A nanobody against the tRNA-binding domain of a methionine–tRNA ligase

A methionine at the start of an exposed strand marked the site on the target, the tRNA-binding domain of methionine–tRNA ligase from Chlorobium limicola. The structures were computed, and every effect on binding came from calculation rather than experiment.

Target sequence: DFLKVDLRVATVLGAEKVKKAGKLLKLQLKVGTEARQVLAGIAQFYSPEEMVGKQVVLVANLAERTIRGEISQGMILAVEGADGRLCVVEPVGDEINGQQIQ

Starting nanobody: QVQLVETGGGLVQAGGSLRLSCAASGNIYRILQMGWYRQAPGKQRELVAAITSRGRIVYADSVQGRFTISRDNAKNAVYLQMNSLTPEDTAVYFCNALGYEEDFIGIARLYWGQGTQVTVSS

Structure prediction before any mutation:
């Protein structure tokens, strides 16, 4: 079987810090009609409050993992800025939630 | 700091061939996918071909059968053999990679090269 990396636009519905894991945010994502939970090591760069409502790019076809007792159902895309800061990739557009990116 | 560096671009007559190469200047941890995109003047960047770490390949319809993507996992390098070129293939070609580090949880990193010009004359 062949597996291409599946990139989807997702909307952050909720975010919170992970107890005793100060670098992790737990994100609740809407991807089309589905919900996903993703843990991401972005808390040094993003507060939970600024994440809610963002559109992000989800790597959607990865196996689930358990991290610090929490289930994580994917990864989100980021780039490194010129100063080494981690920058989450944010798709722009209305009504694009769940769409696949090539 | 990782840089992707493309080589192999240039000027070629229609019907000709070129081979593009792209290699990382540093270590990209755990690569999921590498690929080639292109951008012609006045157009949006479009996917040309991608290859996953497990060898799955996707081509744009416009290049299917003429272009071949391959990679060397040991060198974190990707190649694009372009045959039967037409003027419509004229563009800047960009290498990209998607990778992650296990210690940086939940983040897939996207890397881009600077691009190499391919010009196909009629």
């Amino acid at each position: 079987d062949f597996l291409k990396v599946d990139l989807r636009v997702a909307t952050v519905l909720g975010a919170e810090k992970v107890k005793k894991a100060g670098k992790l945010l737990k994100l609740q994502l809407k991807v089309g009609t589905e919900a996903r939970q993703v843990l991401a090591g972005i808390a040094q760069f993003y507060s939970p409050e600024e994440m809610v409502g963002k559109q992000v790019v989800l790597v959607a076809n990865l196996a689930e993992r358990t991290i610090r007792g929490e289930i994580s159902q994917g990864m989100i895309l980021a780039v490194e800025g010129a100063d080494g800061r981690l920058c989450v990739v944010e798709p722009v557009g209305d009504e694009i939630n769940g769409q696949q990116i090539q | 700091q990782v840089q992707l560096v493309e080589t192999g671009g240039g000027l070629v007559q229609a019907g000709g061939s070129l081979r593009l190469s792209c290699a990382a200047s540093g270590n990209i941890y755990r690569i999921l996918q590498m690929g080639w995109y292109r951008q012609a003047p006045g157009k949006q960047r479009e996917l040309v071909a991608a290859i996953t770490s497990r060898g799955r390949i996707v081509y744009a319809d416009s290049v299917q059968g003429r272009f071949t993507i391959s990679r060397d996992n040991a060198k974190n390098a990707v190649y694009l053999q372009m045959n039967s070129l037409t003027p419509e293939d004229t563009a800047v070609y960009f290498c990209n990679a998607l990778g992650y580090e296990e210690d940086f949880i939940g983040i897939a990193r996207l890397y881009w090269g600077q691009g190499t010009q391919v010009t196909v004359s009629s």

Numbering is sequential along each chain, not by an antibody scheme, and every edited residue belongs to the binder. At the start, CDR3 ran alongside the strand that began at the target's Met75, making backbone hydrogen bonds to target Ile76 and Ala78. CDR1 and CDR2 met the target's N-terminal loop, from Leu3 to Val5.

1. The variant had glycine in place of Arg54 in CDR2 and phenylalanine in place of Arg109 in CDR3. Arg54 had no lasting contact, and Arg109 only grazed the target's Ala78, Glu80 and Leu86. The predicted interface was better than that of the starting design, and this became the current lead. Phe109 packed against all three residues and target Val79, while Gly54 stayed clear. An aromatic ring plausibly suited this largely nonpolar patch, though the edits were not separated.

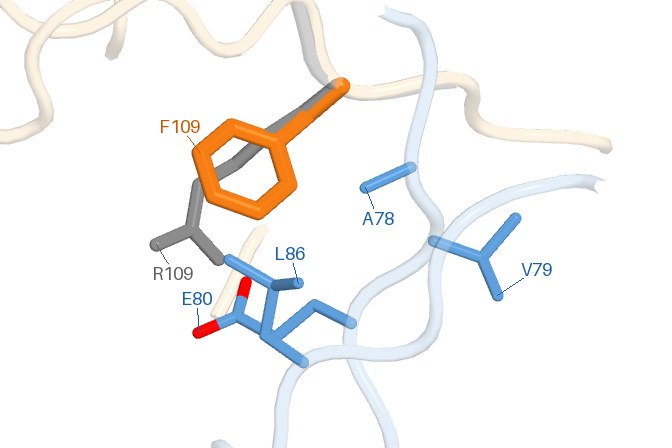
Phenylalanine in place of Arg109 beside Ala78, Val79, Glu80 and Leu86, with the old side chain gray, the new one orange and target residues blue. These views use one predicted model apiece and draw its polar contacts as dashes; the discussion ignores those that don't recur across predictions.

2. Phenylalanine went in place of Leu32 in CDR1, and lysine in place of Ala108. Leu32 had brushed target Val5; Ala108 had rested on target Met75 and hydrogen-bonded to the strand. The predicted hold was far looser than the current lead's. No reliable pose emerged. A long, charged side chain may not have fitted against the strand, but the ring at 32 could also have been responsible.

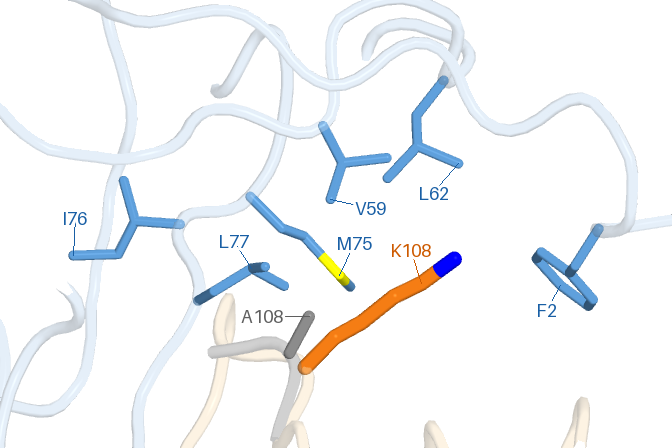
Lysine in place of Ala108, with target Phe2, Val59, Met75, Ile76 and Leu77.

3. Glutamate was put in place of Val58, which skimmed target Lys4, and arginine in place of Phe104, which lay on target Leu86. The variant showed essentially unchanged binding in the model and was not kept. Arg104 formed a salt bridge with target Glu80, but Glu58 found no partner. Packing on target Ile76 and Leu77 was lost elsewhere, perhaps offsetting the new charge pair.

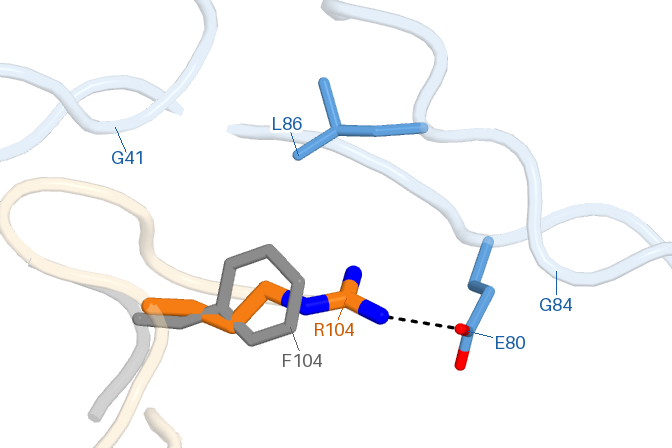
Arginine in place of Phe104, with target Gly41, Glu80, Gly84 and Leu86.

4. This variant carried proline in place of Leu32, at the edge of target Val5, and glycine in place of Leu110, whose backbone bonded to target Ala78. It was predicted to reduce affinity greatly relative to the current lead. The complex could not be modelled with confidence. Proline might have distorted CDR1, or glycine might have loosened the end of the paired strand.

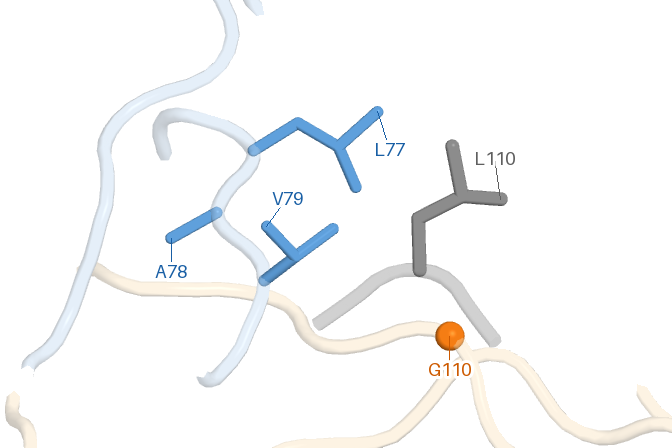
Glycine in place of Leu110, with target Leu77, Ala78 and Val79.

5. Valine stood in place of Ile107, which packed on target Ile42, Ile76 and Leu86, and isoleucine in place of Leu110, the backbone partner of target Ala78. The binder was expected to roughly match the current lead, which stayed. Val107 retained only Leu86, while Ile110 kept the hydrogen bond and added packing on target Leu77. Both residues are β-branched and favor an extended backbone, which may explain the tolerance.

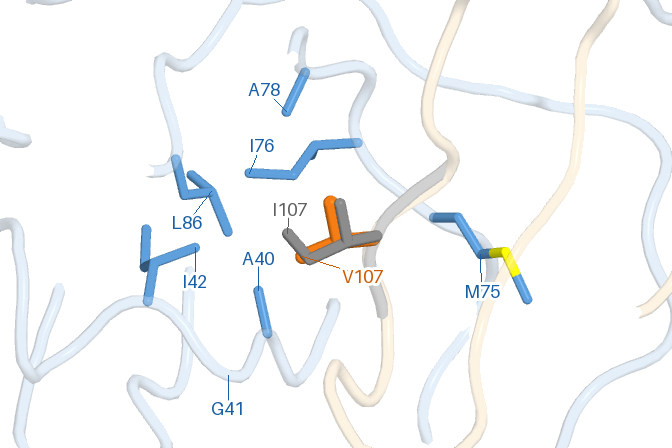
Valine in place of Ile107, with target Ile42, Ile76, Ala78 and Leu86.

6. The edits were phenylalanine in place of Ile57, which had no regular contact, and glycine in place of Ala108, which sat on target Met75. The computed interface was worse than the current lead's. Phe57 remained off the target. Gly108 kept both backbone bonds but lost Met75, and binder Gln33 let go of target Val5. The alanine methyl probably supplied useful packing and steadied the strand.

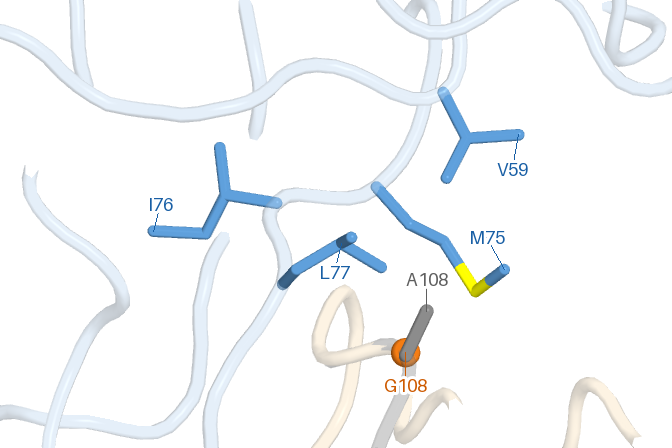
Glycine in place of Ala108, with target Val59, Met75, Ile76 and Leu77.

7. Leucine went in place of Ile107, which touched target Ile42, Ile76 and Leu86, and valine in place of Phe109, which covered target Ala78 to Glu80 and Leu86. The modelled hold was much looser than the current lead's. There was no trustworthy pose to inspect. Both edits were hydrophobic, so shape was the likelier problem: different branching at 107, shorter reach at 109, or both.

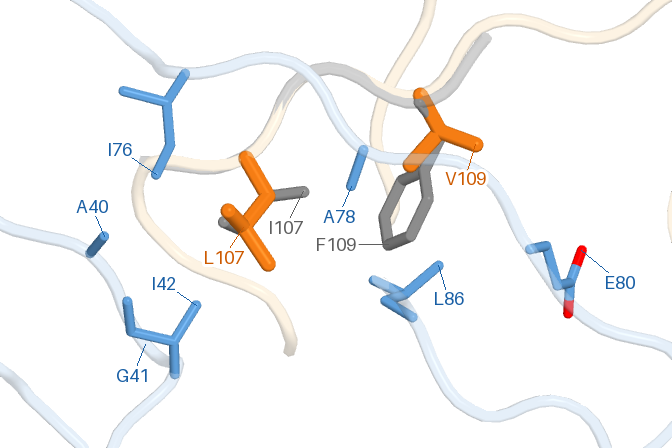
Leucine in place of Ile107 and valine in place of Phe109, with target Ile42, Ile76, Ala78, Glu80 and Leu86.

8. Asparagine was put in place of Gly106, which bonded to the backbone of target Ile76, and methionine in place of Phe109, on the patch around target Val79. Predicted binding was about unchanged, so the current lead stood. Asn106 hydrogen-bonded to target Leu39, Arg65, Ser72 and Gly74 and packed on Ile67 and Met75, but gave up the Ile76 bond. Met109 kept the patch except for Leu86. The new polar contacts may merely have repaid these losses and the cost of shedding water.

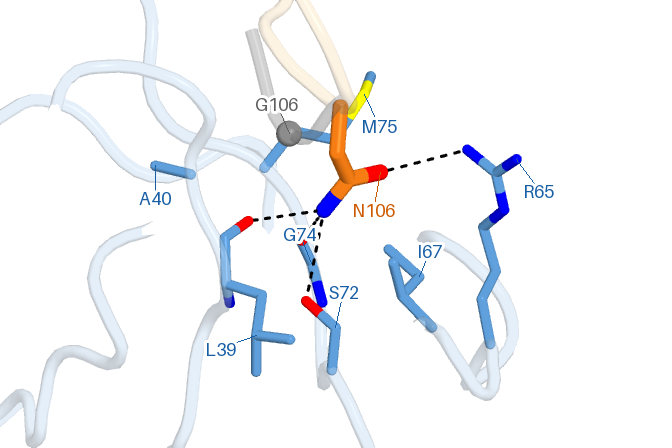
Asparagine in place of Gly106, with target Leu39, Arg65, Ile67, Ser72, Gly74 and Met75.

9. Tryptophan went in place of both Gln33, which packed on and hydrogen-bonded to target Val5, and Ile107, which nestled among target Ile42, Ile76 and Leu86. This was predicted to cut affinity sharply against the current lead. No dependable pose was found. An indole was probably too bulky for at least one of these positions.

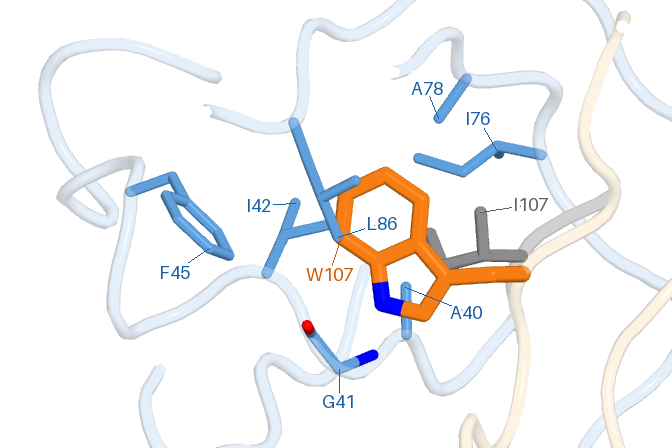
Tryptophan in place of Ile107, with target Ile42, Phe45, Ile76 and Leu86.

10. Valine was placed at two positions, in place of Arg56 and of Ile107. Arg56 had lain on target Phe2 and Leu3 and bonded to the Phe2 backbone; Ile107 had its contacts with target Ile42, Ile76 and Leu86. The binder was expected to outbind the current lead, and replaced it. Val56 packed on Leu3, and Val107 on Leu86 alone. Binder Thr52 and Gly54 now hydrogen-bonded to the Phe2 backbone, although Gln33 lost its bond to target Val5. Since Val107 had appeared in the neutral variant 5, the likelier explanation was that a shorter residue at 56 let CDR2 settle closer.

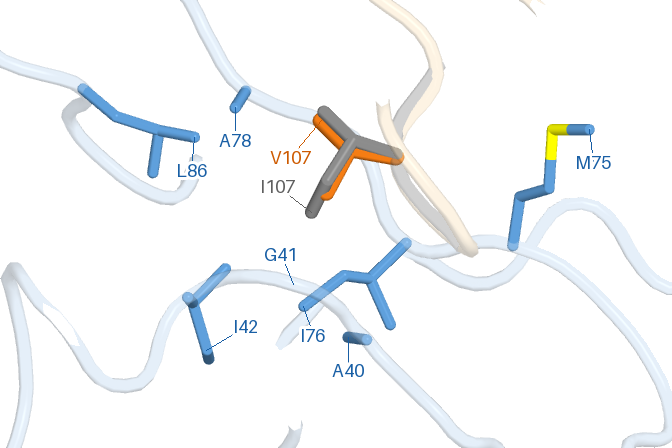
Valine in place of Ile107, with target Gly41, Ile42, Ile76 and Leu86.

11. Isoleucine went in place of both Leu32, now on target Phe2, and Leu110, now on target Leu77 and Val79. The predicted interface was about equal to that of the current lead, which was retained. Ile32 only grazed target Val5, and Ile110 kept just its backbone bond to target Ala78. Gains elsewhere, including a hydrogen bond from binder Tyr29 to target Glu80, may have compensated.

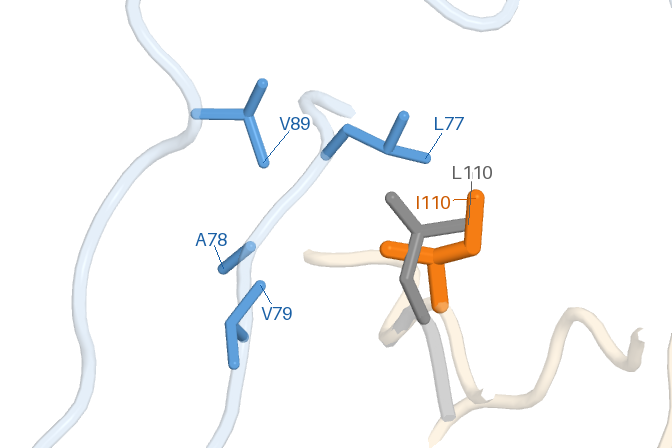
Isoleucine in place of Leu110, with target Leu77, Ala78, Val79 and Val89.

12. In CDR2, serine went in place of Ala50 and of Thr52, and alanine in place of Val56. Ala50 was off the target, Thr52 bonded to the backbone of target Phe2, and Val56 rested on target Leu3. The predicted hold was tighter, and the variant became the current lead. Ser52 bonded to the backbones of both Phe2 and Leu3. Ala56 made a main-chain bond with Leu3 and packed on it and target Lys4, while Ser50 made no stable contact. Smaller side chains at 52 and 56 seemed to let the two backbones meet, though no edit was tested alone.

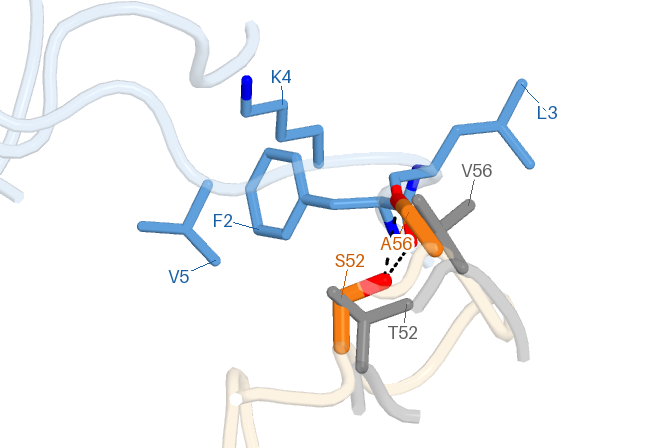
Serine in place of Thr52 and alanine in place of Val56, with target Phe2, Leu3, Lys4 and Val5.

13. Aspartate was put in place of Ser53, which brushed target Asp1 and Phe2, and asparagine in place of Gly55, which had no persistent contact. The variant showed reduced binding in the model relative to the current lead. Asp53 stood off the target, Asn55 hardly reached Phe2, and binder Ser52 lost its Phe2 bond. Repulsion from Asp1 or a strained turn could have been the cause; binder Glu101 also came close to the like charge of target Glu80.

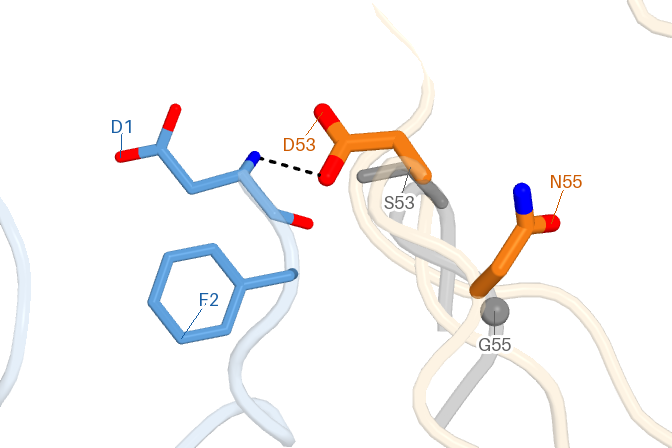
Aspartate in place of Ser53 and asparagine in place of Gly55, with target Asp1 and Phe2.

14. This variant had valine in place of Gly54, asparagine in place of Phe104 and isoleucine in place of Val107. Gly54 had bonded to the backbone of target Phe2, Phe104 had packed on target Gly41 and Leu86, and Val107 on Leu86. Affinity was predicted to fall below the current lead's. Ile107 added target Gly41 and Ile42, but Asn104 left the surface, and positions 52 and 54 both lost their Phe2 bonds. Earlier leads had carried Ile107, so suspicion fell on the other edits.

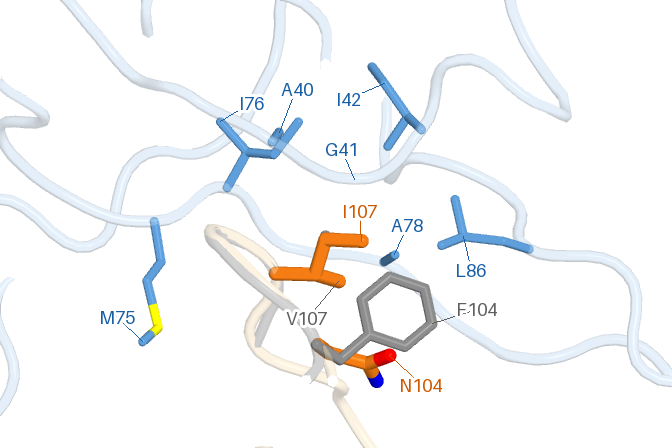
Isoleucine in place of Val107 and asparagine in place of Phe104, with target Gly41, Ile42, Ile76 and Leu86.

15. Tyrosine went in place of Leu98, which packed on target Leu77, and valine in place of Gly106, the backbone partner of target Ile76. The binder was expected to underperform the current lead by a wide margin. Modelling gave no convincing pose. Tyrosine may have crowded the strand, or valine may have resisted a backbone shape that glycine and asparagine could adopt.

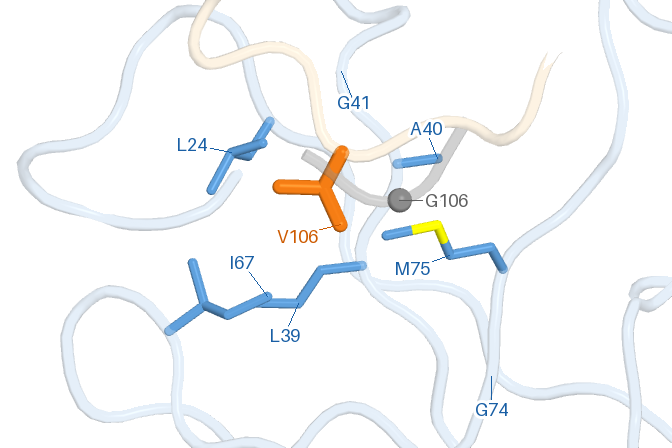
Valine in place of Gly106, with target Leu39, Ile67, Gly74 and Met75.

16. The edits were alanine in place of Gly55, which was clear of the target, and threonine in place of Ile105, which packed on target Leu24, Leu39 and Ile67. The computed interface was poorer than the current lead's. Ala55 gained no contact. Thr105 kept the backbone bond to target Gly41 but lost the whole hydrophobic cluster, and neighboring Phe104 lost its packing too. Threonine was probably too short and polar for that pocket.

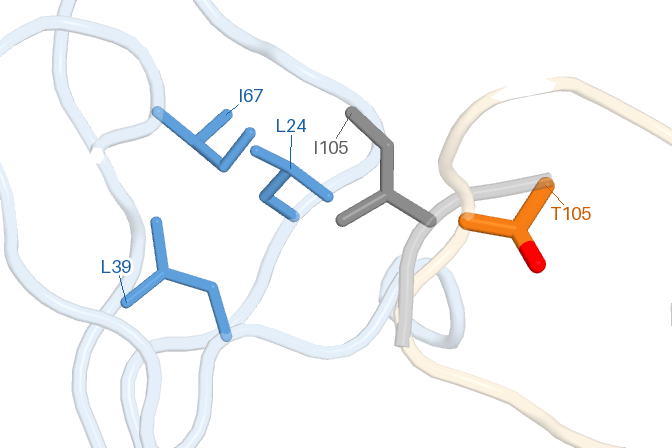
Threonine in place of Ile105, with target Leu24, Leu39 and Ile67.

17. Glutamate stood in place of Gln33, arginine in place of Glu102 and tyrosine in place of Phe104. Gln33 had packed on target Val5 and Phe104 on target Gly41 and Leu86, while Glu102 had no fixed partner. The predicted hold was looser than the current lead's. Glu33 kept Val5 and added a salt bridge to target Lys4, Tyr104 traded Gly41 for target Phe45, and Arg102 touched nothing consistently. Binder Leu98 shifted from target Leu77 to Val5. These contacts did not readily explain the decline.

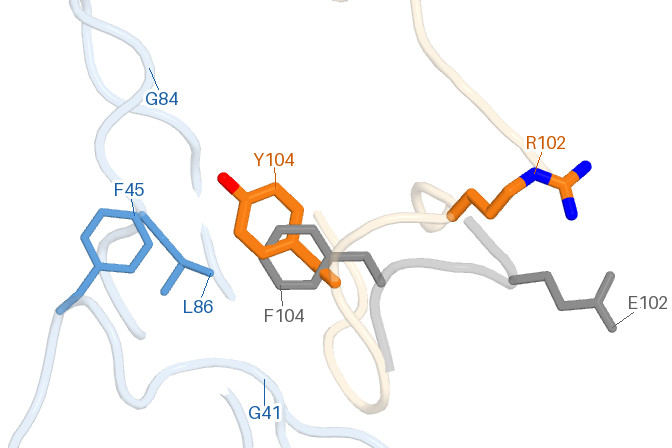
Tyrosine in place of Phe104 and arginine in place of Glu102, with target Gly41, Phe45, Gly84 and Leu86.

18. Phenylalanine went in place of Leu32, which lay on target Phe2, and valine in place of Gly106, which bonded to target Ile76. The variant showed greatly reduced binding in the model relative to the current lead. Phe32 packed on target Phe2 and Val5. Val106 packed on target Leu39 and Ile67 but lost the Ile76 bond, and binder Ile105 lost target Leu24 and Ile67. Valine may have pushed its neighbor partly out of the pocket, although both edits had appeared in earlier poor variants and neither was isolated.

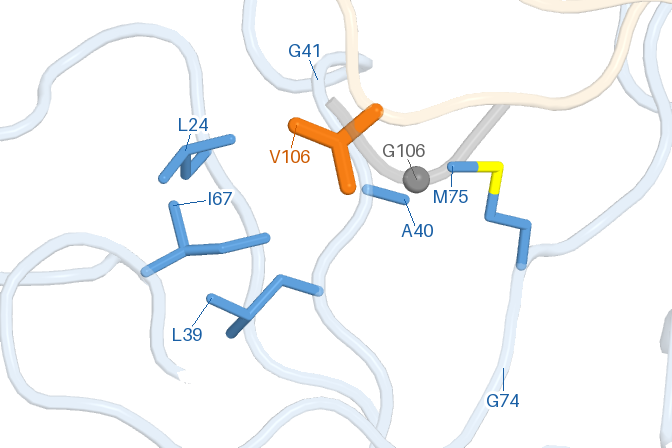
Valine in place of Gly106, with target Leu24, Leu39, Gly41, Ile67 and Met75.

The best design was variant 12, which carried Ser50, Ser52, Gly54, Ala56, Val107 and Phe109. It was predicted to bind far better than the starting nanobody, with moderate confidence in the modelled interface.

Final sequence: QVQLVETGGGLVQAGGSLRLSCAASGNIYRILQMGWYRQAPGKQRELVASISSGGAIVYADSVQGRFTISRDNAKNAVYLQMNSLTPEDTAVYFCNALGYEEDFIGVAFLYWGQGTQVTVSS

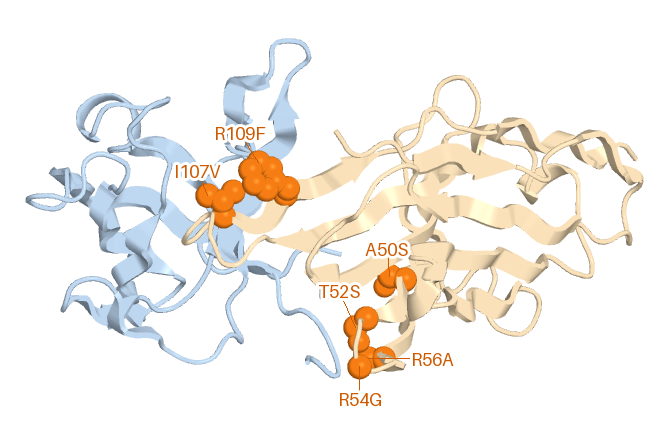
The whole final complex, with the target pale blue, the binder pale orange and side chains that differ from the start as orange spheres.

The predictions favored a CDR3 paired with the target's strand at Ile76 and Ala78, with side chains sized to the surface. That meant isoleucine at binder position 105 for the pocket of target Leu24, Leu39 and Ile67, and glycine at 106, where asparagine was tolerated. It meant valine or isoleucine at 107 against target Leu86, alanine at 108 on target Met75, and a large nonpolar residue at 109 over target Ala78 and Val79. Phe104 added packing, and leucine or isoleucine served at 110 and 32. In CDR2, the models preferred small residues at 52, 54 and 56, able to hydrogen-bond to the backbone of target Phe2 and Leu3.

They disfavored variants with valine at 106, phenylalanine or proline at 32, lysine or glycine at 108, leucine or tryptophan at 107, or threonine at 105, though each came with another edit. Variants that added a salt bridge brought no predicted gain; close backbone pairing and well-fitted nonpolar packing appeared to matter more.